The target was the DUF6894 domain-containing protein from Sphingobium.

Target sequence: MRICVARYFFNMQSEPDLDGTEFDSDKDAKCAAVQFAGSLLAHEPGLISASDSWRLEVADEGGTIIYALTVAANDVPPGRPSFAT

Starting nanobody (VHH), numbered sequentially along the chain: EVQLVESGGGLVQPGGSLRLSCAASGFTLEVRAMAWYRQAPGKGRELVAGIKVFGGTRYADSVKGRFTISRDNAKNTLYLQMNSLRPEDTAVYYCAALRRFSTSDSGADHWGQGTLVTVSS

Predicted starting complex, target first:
């Protein structure tokens, strides 16, 4: 079997990934990023409340960003337009 | 409030085994790199073992093959299995929460109070 593992870096604002982690493919690294983001939302909800948004970037070993995930939440003022009408 | 509480230390003979536990509260260890450090009398604190968010592990050369770091995310608990213990392993062992993606010493945000391990015949 020809499995080419590669190293990926998962960077957040002010929290760079200095170590990296090996995955079998870009797809696996992206999936891990999504799963981590879900876990972060579930267990650290205050992170979004404190800053209105956060972003996770996945970079390959060459430094190319191959995936980015941004989570944002905002209060909606009273009287706002709905998705209908 | 973030707390890390170590347990499982004690007196053990050379060649023996101990399992340390670190119960985390106020955060989930699943979303952070975690580590065990130790400090022997008269010495500085040193990294023993680290575990990354995605499962990768790192060990000090002096403990490779004898110690195993692990975690149970469901119990929010970090473990250190220590086998083939030697007198030079005598130290206070500390649990630490690191930055999310780094097992380097400069990333530790939170520390436990420590648990004493004494290896003596």
């Amino acid at each position: 079997m020809r499995i080419c593992v590669a190293r990926y870096f998962f960077n957040m604002q002010s929290e760079p990934d200095l170590d990296g982690t090996e995955f079998d493919s870009d797809k696996d690294a992206k999936c891990a990023a999504v799963q981590f983001a879900g876990s972060l939302l579930a267990h650290e909800p205050g992170l979004i409340s404190a800053s209105d948004s956060w972003r996770l970037e996945v970079a390959d070993e060459g430094g190319t960003i191959i995936y980015a995930l941004t989570v944002a939440a905002n209060d909606v003022p009273p009287g706002r337009p709905s998705f209908a009408t | 409030e973030v707390q890390l509480v170590e347990s499982g230390g004690g007196l053990v003979q050379p060649g023996g085994s101990l399992r340390l536990s670190c119960a985390a509260s106020g955060f989930t260890l699943e979303v952070r790199a975690m580590a065990w450090y130790r400090q022997a009398p008269g010495k500085g604190r040193e990294l023993v073992a680290g575990i990354k968010v995605f499962g990768g592990t790192r060990y000090a050369d002096s403990v490779k093959g004898r110690f195993t770091i692990s975690r149970d995310n469901a119990k929010n608990t970090l473990y250190l299995q220590m086998n083939s213990l030697r007198p030079e392993d005598t130290a206070v062992y500390y649990c630490a929460a690191l930055r999310r993606f780094s097992t380097s010493d400069s990333g530790a945000d939170h520390w436990g109070q420590g648990t004493l391990v004494t290896v003596s015949s």

Every structure described here, and every gain, loss or lack of change, was computed rather than measured.

The first design combined p.Phe54Asn and p.Arg100His. In the starting nanobody, which served as the template, Phe54 of CDR2 lay against target Phe10, Thr21, Phe23, Ala32 and Phe36, while Arg100 of CDR3 formed salt bridges with target Glu15 and Glu44. The design ranked far worse. It could not be placed reliably on the target, so its contacts were unknown, but a small polar amide was probably a poor match for a largely aromatic patch.

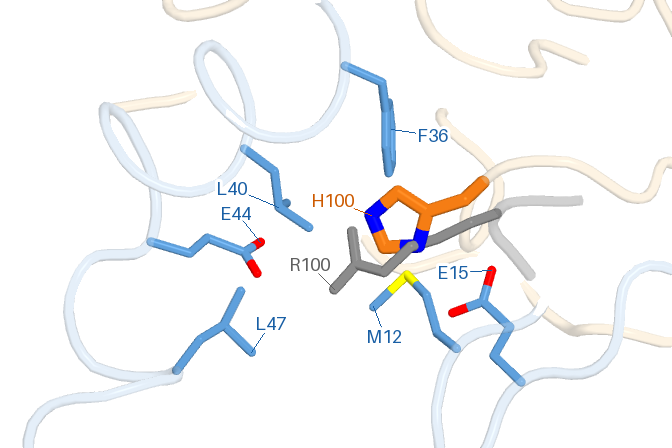
The p.Arg100His site, with the old side chain in gray, the new one in orange and target residues, including Glu15 and Glu44, in blue. Only one of the repeated predictions is pictured each time, with dashes for its possible hydrogen bonds; the description keeps to bonds found in a majority of the models.

The same positions were changed by p.Phe54Val and p.Arg100His, now with p.Phe101Arg, which replaced a CDR3 ring touching target Phe10, Met12, Asp17, Phe36 and Leu56. The modelled interaction got weaker. Val54 no longer reached target Phe23 or Ala32, and His100 traded the salt bridges for a hydrogen bond to the backbone of target Ser14. Arg101 took over the pairing with target Glu15 and Glu44 but lacked the Phe10 contact, suggesting that charge pairs did not make up for lost aromatic packing.

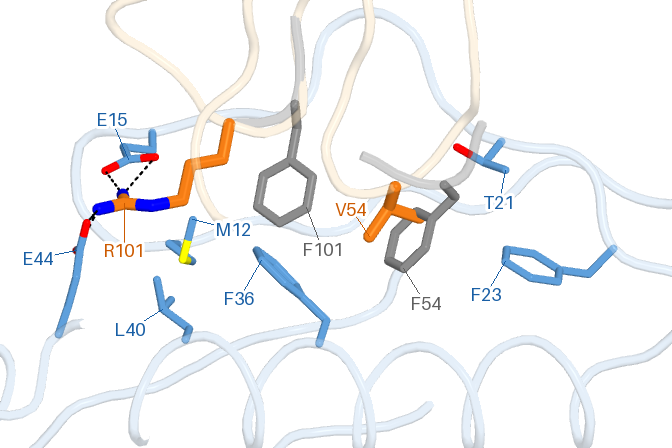
Mutations p.Phe101Arg and p.Phe54Val beside target Glu15, Thr21, Phe23, Phe36 and Glu44.

Next, p.Arg58Lys in CDR2 and p.Ser104Arg in CDR3 altered residues with no persistent contact with the target. The pair was predicted to improve binding, and this design became the template. Lys58 remained unengaged, whereas Arg104 lay along target Leu18 and Asp19. A long, positive side chain plausibly suited this acidic loop, although neither mutation was tested alone.

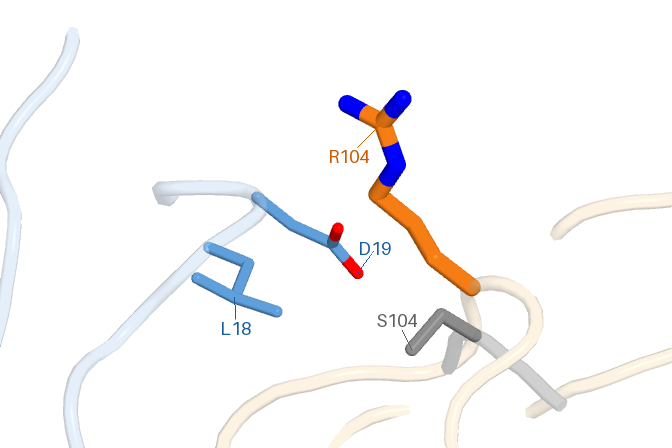
Mutation p.Ser104Arg with target Leu18 and Asp19.

On this template, p.Thr28Ser, p.Arg100Ser and p.Gly107Phe were made together. Thr28 of CDR1 had touched target His43, Arg100 had bridged target Glu15 and Glu44 while resting against Phe36 and Leu40, and Gly107 of CDR3 had no regular partner. The predicted effect was negative. Ser28 still met target His43, Ser100 retained only Glu15, and Phe107 reached target Pro16 and Leu18. New salt bridges joined binder Arg32 to target Glu44 and binder Lys58 to target Asp19. With such mixed gains and losses, the contacts gave no clear cause.

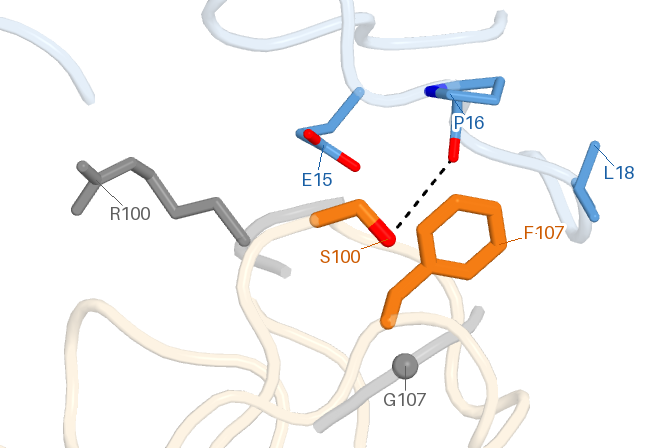
Mutations p.Arg100Ser and p.Gly107Phe near target Glu15, Pro16 and Leu18, with the old binder laid onto the new pose.

Another design paired p.Lys52Arg with p.Phe101Tyr. Lys52 of CDR2 had hydrogen-bonded to the backbone of target Gly20, close to the like charge of target Arg7, and Phe101 had sat among target Phe10, Met12, Glu15, Asp17 and Phe36. These mutations were predicted to destabilize the complex greatly, and no dependable binding geometry emerged. Arginine may have added bulk without relieving the repulsion, and the tyrosine hydroxyl may have been hard to accommodate among nonpolar neighbours.

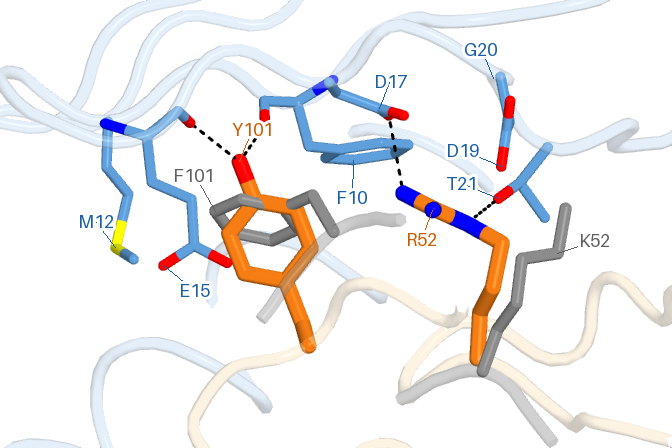
Mutations p.Phe101Tyr and p.Lys52Arg with target Phe10, Met12, Asp17, Asp19 and Gly20.

The mutations p.Arg32Tyr, p.Lys52Asn and p.Arg104Ser followed. In the template, Arg32 of CDR1 only grazed target Glu44, Lys52 bonded to target Gly20 near Arg7, and Arg104 covered target Leu18 and Asp19. The design ranked about the same and was not carried forward. Tyr32, Asn52 and Ser104 formed hydrogen bonds with target Glu44, Thr21 and Asp19, respectively. Relief of the repulsion may have offset the lost Arg104 packing, or each change may simply have mattered little.

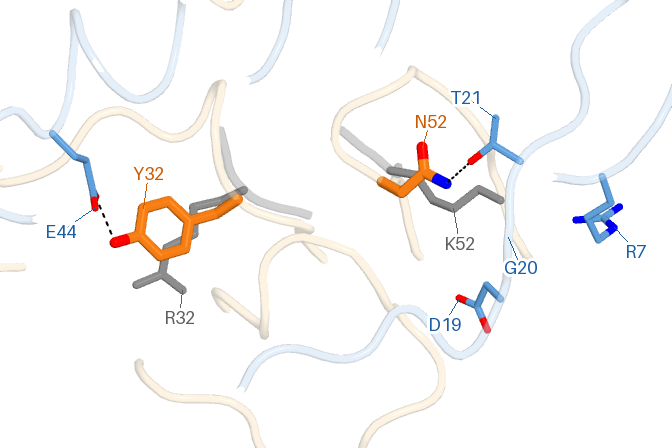
Mutations p.Lys52Asn and p.Arg32Tyr with target Arg7, Gly20, Thr21 and Glu44.

The p.Lys52Asn mutation was then combined with p.Arg100Ser and p.Thr103Tyr. These removed the lysine near target Arg7, the arginine bridging target Glu15 and Glu44, and a CDR3 threonine hydrogen-bonded to target Asp19. The modelled interaction got much stronger, and all three mutations entered the template. In a shifted pose, Asn52 hydrogen-bonded to target Thr21, Ser100 touched target Glu15, and Tyr103 only brushed target Asp19. Binder Arg32, Lys58 and Arg104 now paired with target Glu44, Asp19 and Glu15, respectively. The benefit probably came from this rearrangement together with the loss of repulsion. Since p.Lys52Asn and p.Arg100Ser had each appeared in designs that brought no gain, and Tyr103 made little contact, no single mutation could be credited.

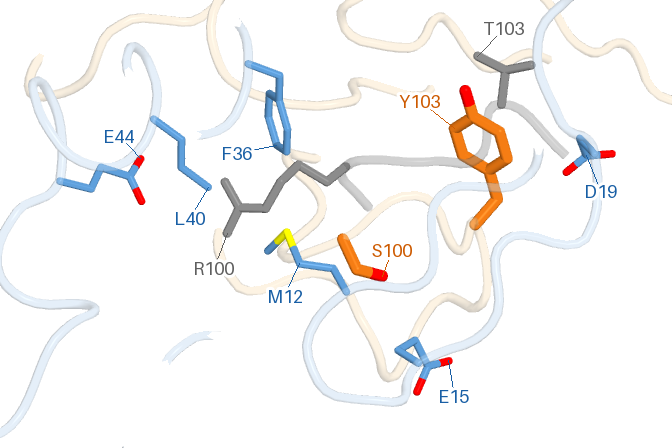
Mutations p.Arg100Ser and p.Thr103Tyr with target Glu15, Asp19, Phe36 and Glu44.

The new template received p.Arg32Tyr and p.Phe101Tyr, affecting the salt bridge to target Glu44 and the ring lying against target Phe10, Asp17 and Phe36. The predicted effect was strongly negative. Tyr32 held target Glu44 through a hydrogen bond instead, and Tyr101 touched only target Met12, while binder Ser102 lost its hold on target Glu15. The extra hydroxyl seemed to displace the ring from its aromatic partners, compounding the loss of the charge pair.

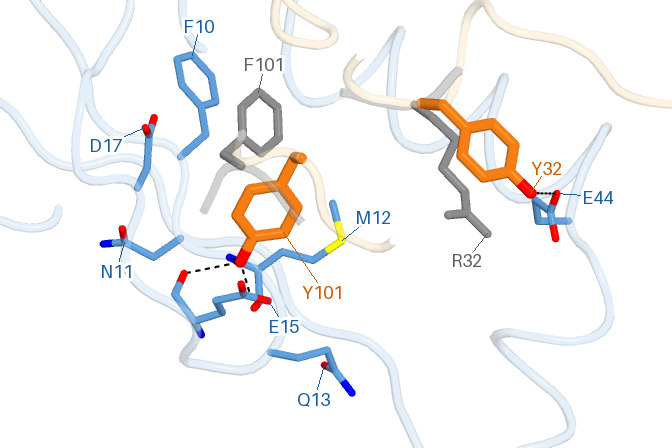
Mutations p.Phe101Tyr and p.Arg32Tyr among target Phe10, Met12, Glu15, Asp17 and Glu44.

With p.Phe54Gly and p.Phe101Arg, both binder rings that contacted target Phe10 and Phe36 were exchanged at once. This was predicted to impair binding severely, and the nanobody's position became uncertain. Glycine offered no side chain and arginine brought charge to a nonpolar surface, so the hydrophobic centre of the interface was probably lost.

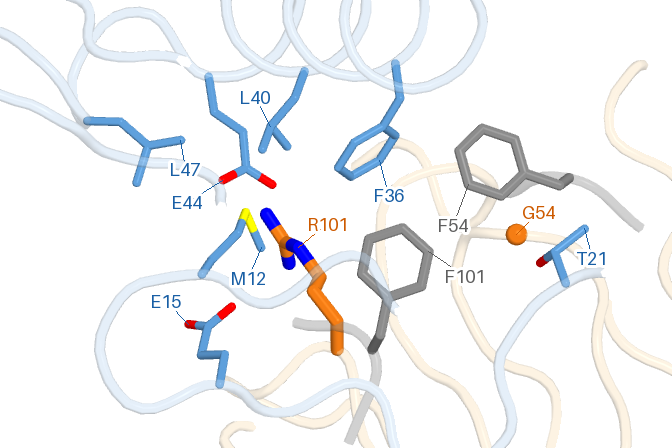
Mutations p.Phe101Arg and p.Phe54Gly with target Met12, Glu15, Thr21, Phe36 and Glu44.

The pair p.Asn52Ser and p.Ser102Pro changed residues that hydrogen-bonded to target Thr21 and Glu15, respectively. The resulting design ranked far below the template and gave no trustworthy pose. Serine may have been too short to reach target Thr21, while proline, which lacks a hydroxyl and restricts the backbone, may have distorted CDR3.

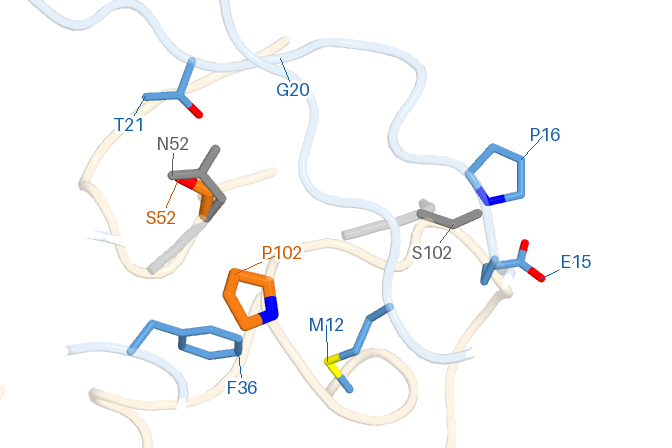
Mutations p.Ser102Pro and p.Asn52Ser near target Glu15, Pro16 and Thr21, with the variant laid onto the template's pose.

Residues facing the target's helix were varied by p.Thr28Leu and p.Val53Ala. Thr28 had rested on target His43, and Val53 of CDR2 on target Phe36. The modelled interaction became much weaker. Both replacements kept those partners, but the pose moved, binder Arg32 lost its salt bridge to target Glu44, and binder Phe54 left target Phe23. Side-chain size at these sites may have helped to set the nanobody's orientation.

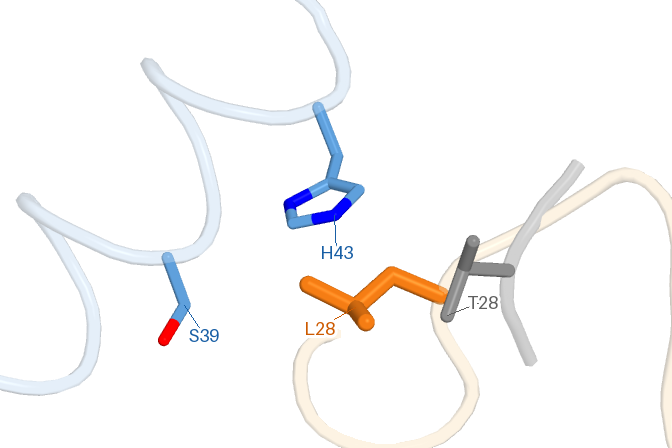
Mutation p.Thr28Leu beside target Ser39 and His43.

A further design carried p.Arg32Tyr, p.Arg99Leu and p.Ser100Phe. Arg32 had paired with target Glu44, Arg99 of CDR3 had made marginal contact with target Met12, and Ser100 had touched target Glu15. Together the mutations were predicted to destabilize the complex. Tyr32 hydrogen-bonded to target Glu44, Leu99 reached target Leu47, and Phe100 lay against target Met12 and Glu15. The added nonpolar contact apparently did not repay the removal of positive charge opposite an acidic surface.

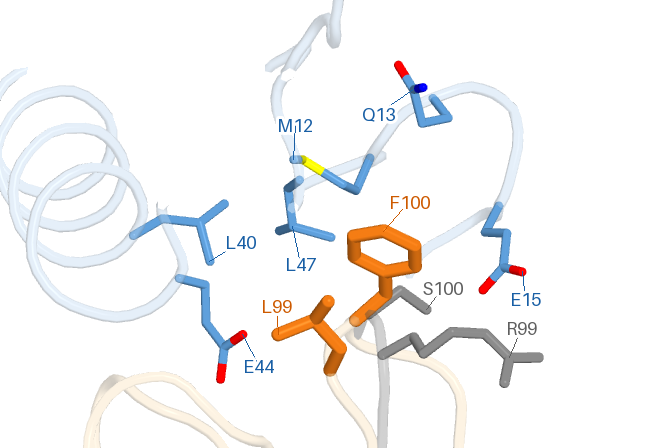
Mutations p.Ser100Phe and p.Arg99Leu with target Met12, Glu15, Glu44 and Leu47.

The p.Arg32Tyr mutation was also tried with p.Arg104Glu, replacing the arginines paired with target Glu44 and Glu15. This design ranked worse. Tyr32 again made a hydrogen bond to target Glu44, which gained a salt bridge from binder Arg99, but Glu104 found no lasting partner. Its negative charge was probably unwelcome beside the target's acidic loop.

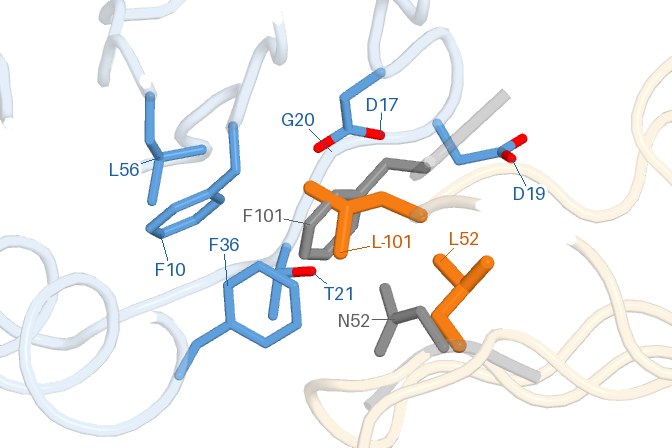
Mutations p.Phe101Leu and p.Asn52Leu with target Phe10, Asp17, Thr21 and Phe36.

The mutations p.Asn52Leu and p.Phe101Leu, tried earlier than that arginine pair and on the same template, replaced the hydrogen-bond partner of target Thr21 and the ring against target Phe10, Asp17 and Phe36. They were predicted to impair binding greatly, and no reliable arrangement was found. A leucine side chain could not supply the hydrogen bond, and probably imitated the flat ring poorly.

Also preceding the arginine pair, p.Arg32Leu, p.Asn52Gln and p.Tyr103Arg altered the salt bridge to target Glu44, the hydrogen bond to target Thr21 and a faint contact with target Asp19. The predicted effect was large and negative, with the binding mode left unresolved. Leucine could not pair with a carboxylate, and the longer glutamine may have misplaced its amide.

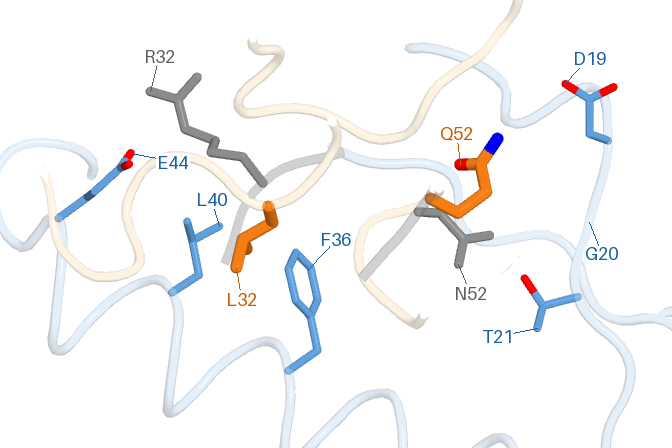
Mutations p.Asn52Gln and p.Arg32Leu near target Thr21 and Glu44, with the variant laid onto the template's pose.

The design with p.Arg32Tyr and p.Arg104Glu, which came directly afterwards, thus suffered the smaller predicted loss. The hydrogen bond that tyrosine retained with target Glu44 may have contributed, although the accompanying mutations differed.

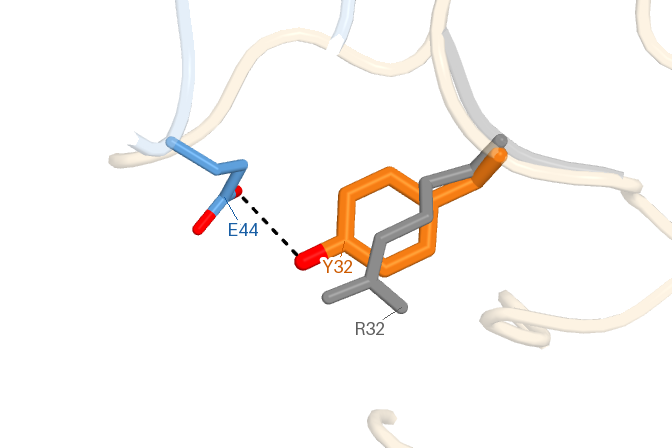
Mutation p.Arg32Tyr beside target Glu44.

Then came p.Val31Ser and p.Ser102Leu. Val31 of CDR1 had nestled against target Ser39, Leu40 and His43, and Ser102 had hydrogen-bonded to target Glu15. The modelled interaction weakened sharply. Ser31 kept only target His43, and Leu102 touched target Met12, Glu15 and Asp17 without the hydrogen bond. As the pose shifted, binder Arg32 lost its bridge to target Glu44 and binder Phe101 left target Phe10, suggesting that the disturbance spread across the interface.

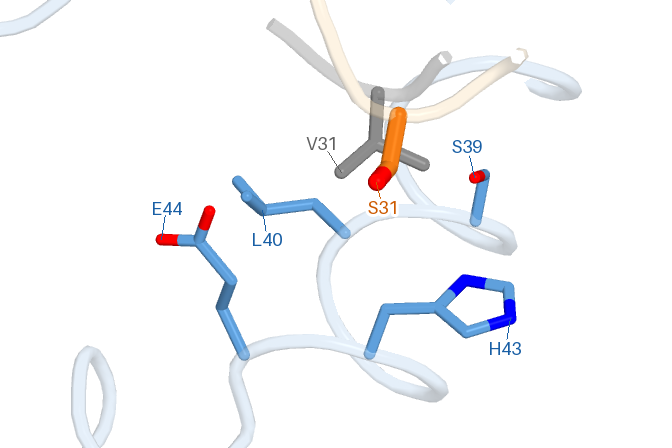
Mutation p.Val31Ser with target Ser39, Leu40, His43 and Glu44.

The combination p.Val31Ile, p.Ser100Arg and p.Arg104Ser changed the valine on the target's helix, the serine touching target Glu15 and the arginine paired with it. It ranked far worse. Ile31 extended to target Phe36 and Glu44, Arg100 took over the salt bridge to target Glu15, and Ser104 hydrogen-bonded to target Asp19. However, binder Arg32 lost its bridge to target Glu44, and binder Ser102 its hydrogen bond to target Glu15. The larger side chains may have displaced better-placed neighbours.

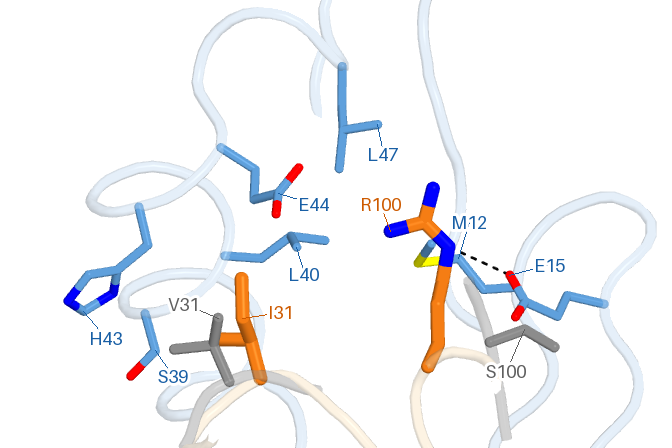
Mutations p.Val31Ile and p.Ser100Arg with target Met12, Glu15, Leu40, His43 and Glu44.

The best design overall carried p.Lys52Asn, p.Arg58Lys, p.Arg100Ser, p.Thr103Tyr and p.Ser104Arg. It ranked far better than the starting nanobody, and its interface was predicted with confidence.

Final sequence: EVQLVESGGGLVQPGGSLRLSCAASGFTLEVRAMAWYRQAPGKGRELVAGINVFGGTKYADSVKGRFTISRDNAKNTLYLQMNSLRPEDTAVYYCAALRSFSYRDSGADHWGQGTLVTVSS

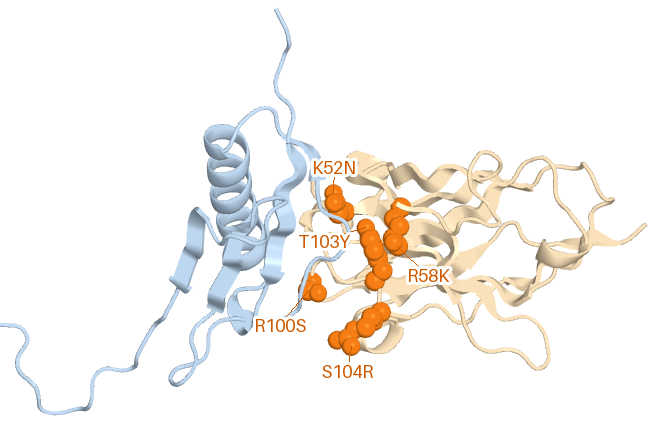
The final complex, with the target in pale blue, the binder in pale orange and side chains that differ from the start as orange spheres.

Because mutations were always combined, the preferences at individual positions remained inferences. The predictions favored phenylalanine at binder positions 54 and 101, covering the nonpolar patch around target Phe10 and Phe36; every design that replaced either ranked worse. Compact side chains, namely binder Thr28, Val31 and Val53, suited the target's helix. Around this core, the models favored positive charges at binder positions 32, 58 and 104, facing target Glu44, Asp19 and Glu15. They also favored a neutral asparagine at 52 for target Thr21, and small serines at 100 and 102 beside target Glu15.

The predictions argued against positive charge near target Arg7, negative charge facing the acidic loop, polar or smaller replacements for the central rings, and added bulk that gained contacts at the expense of existing salt bridges and hydrogen bonds.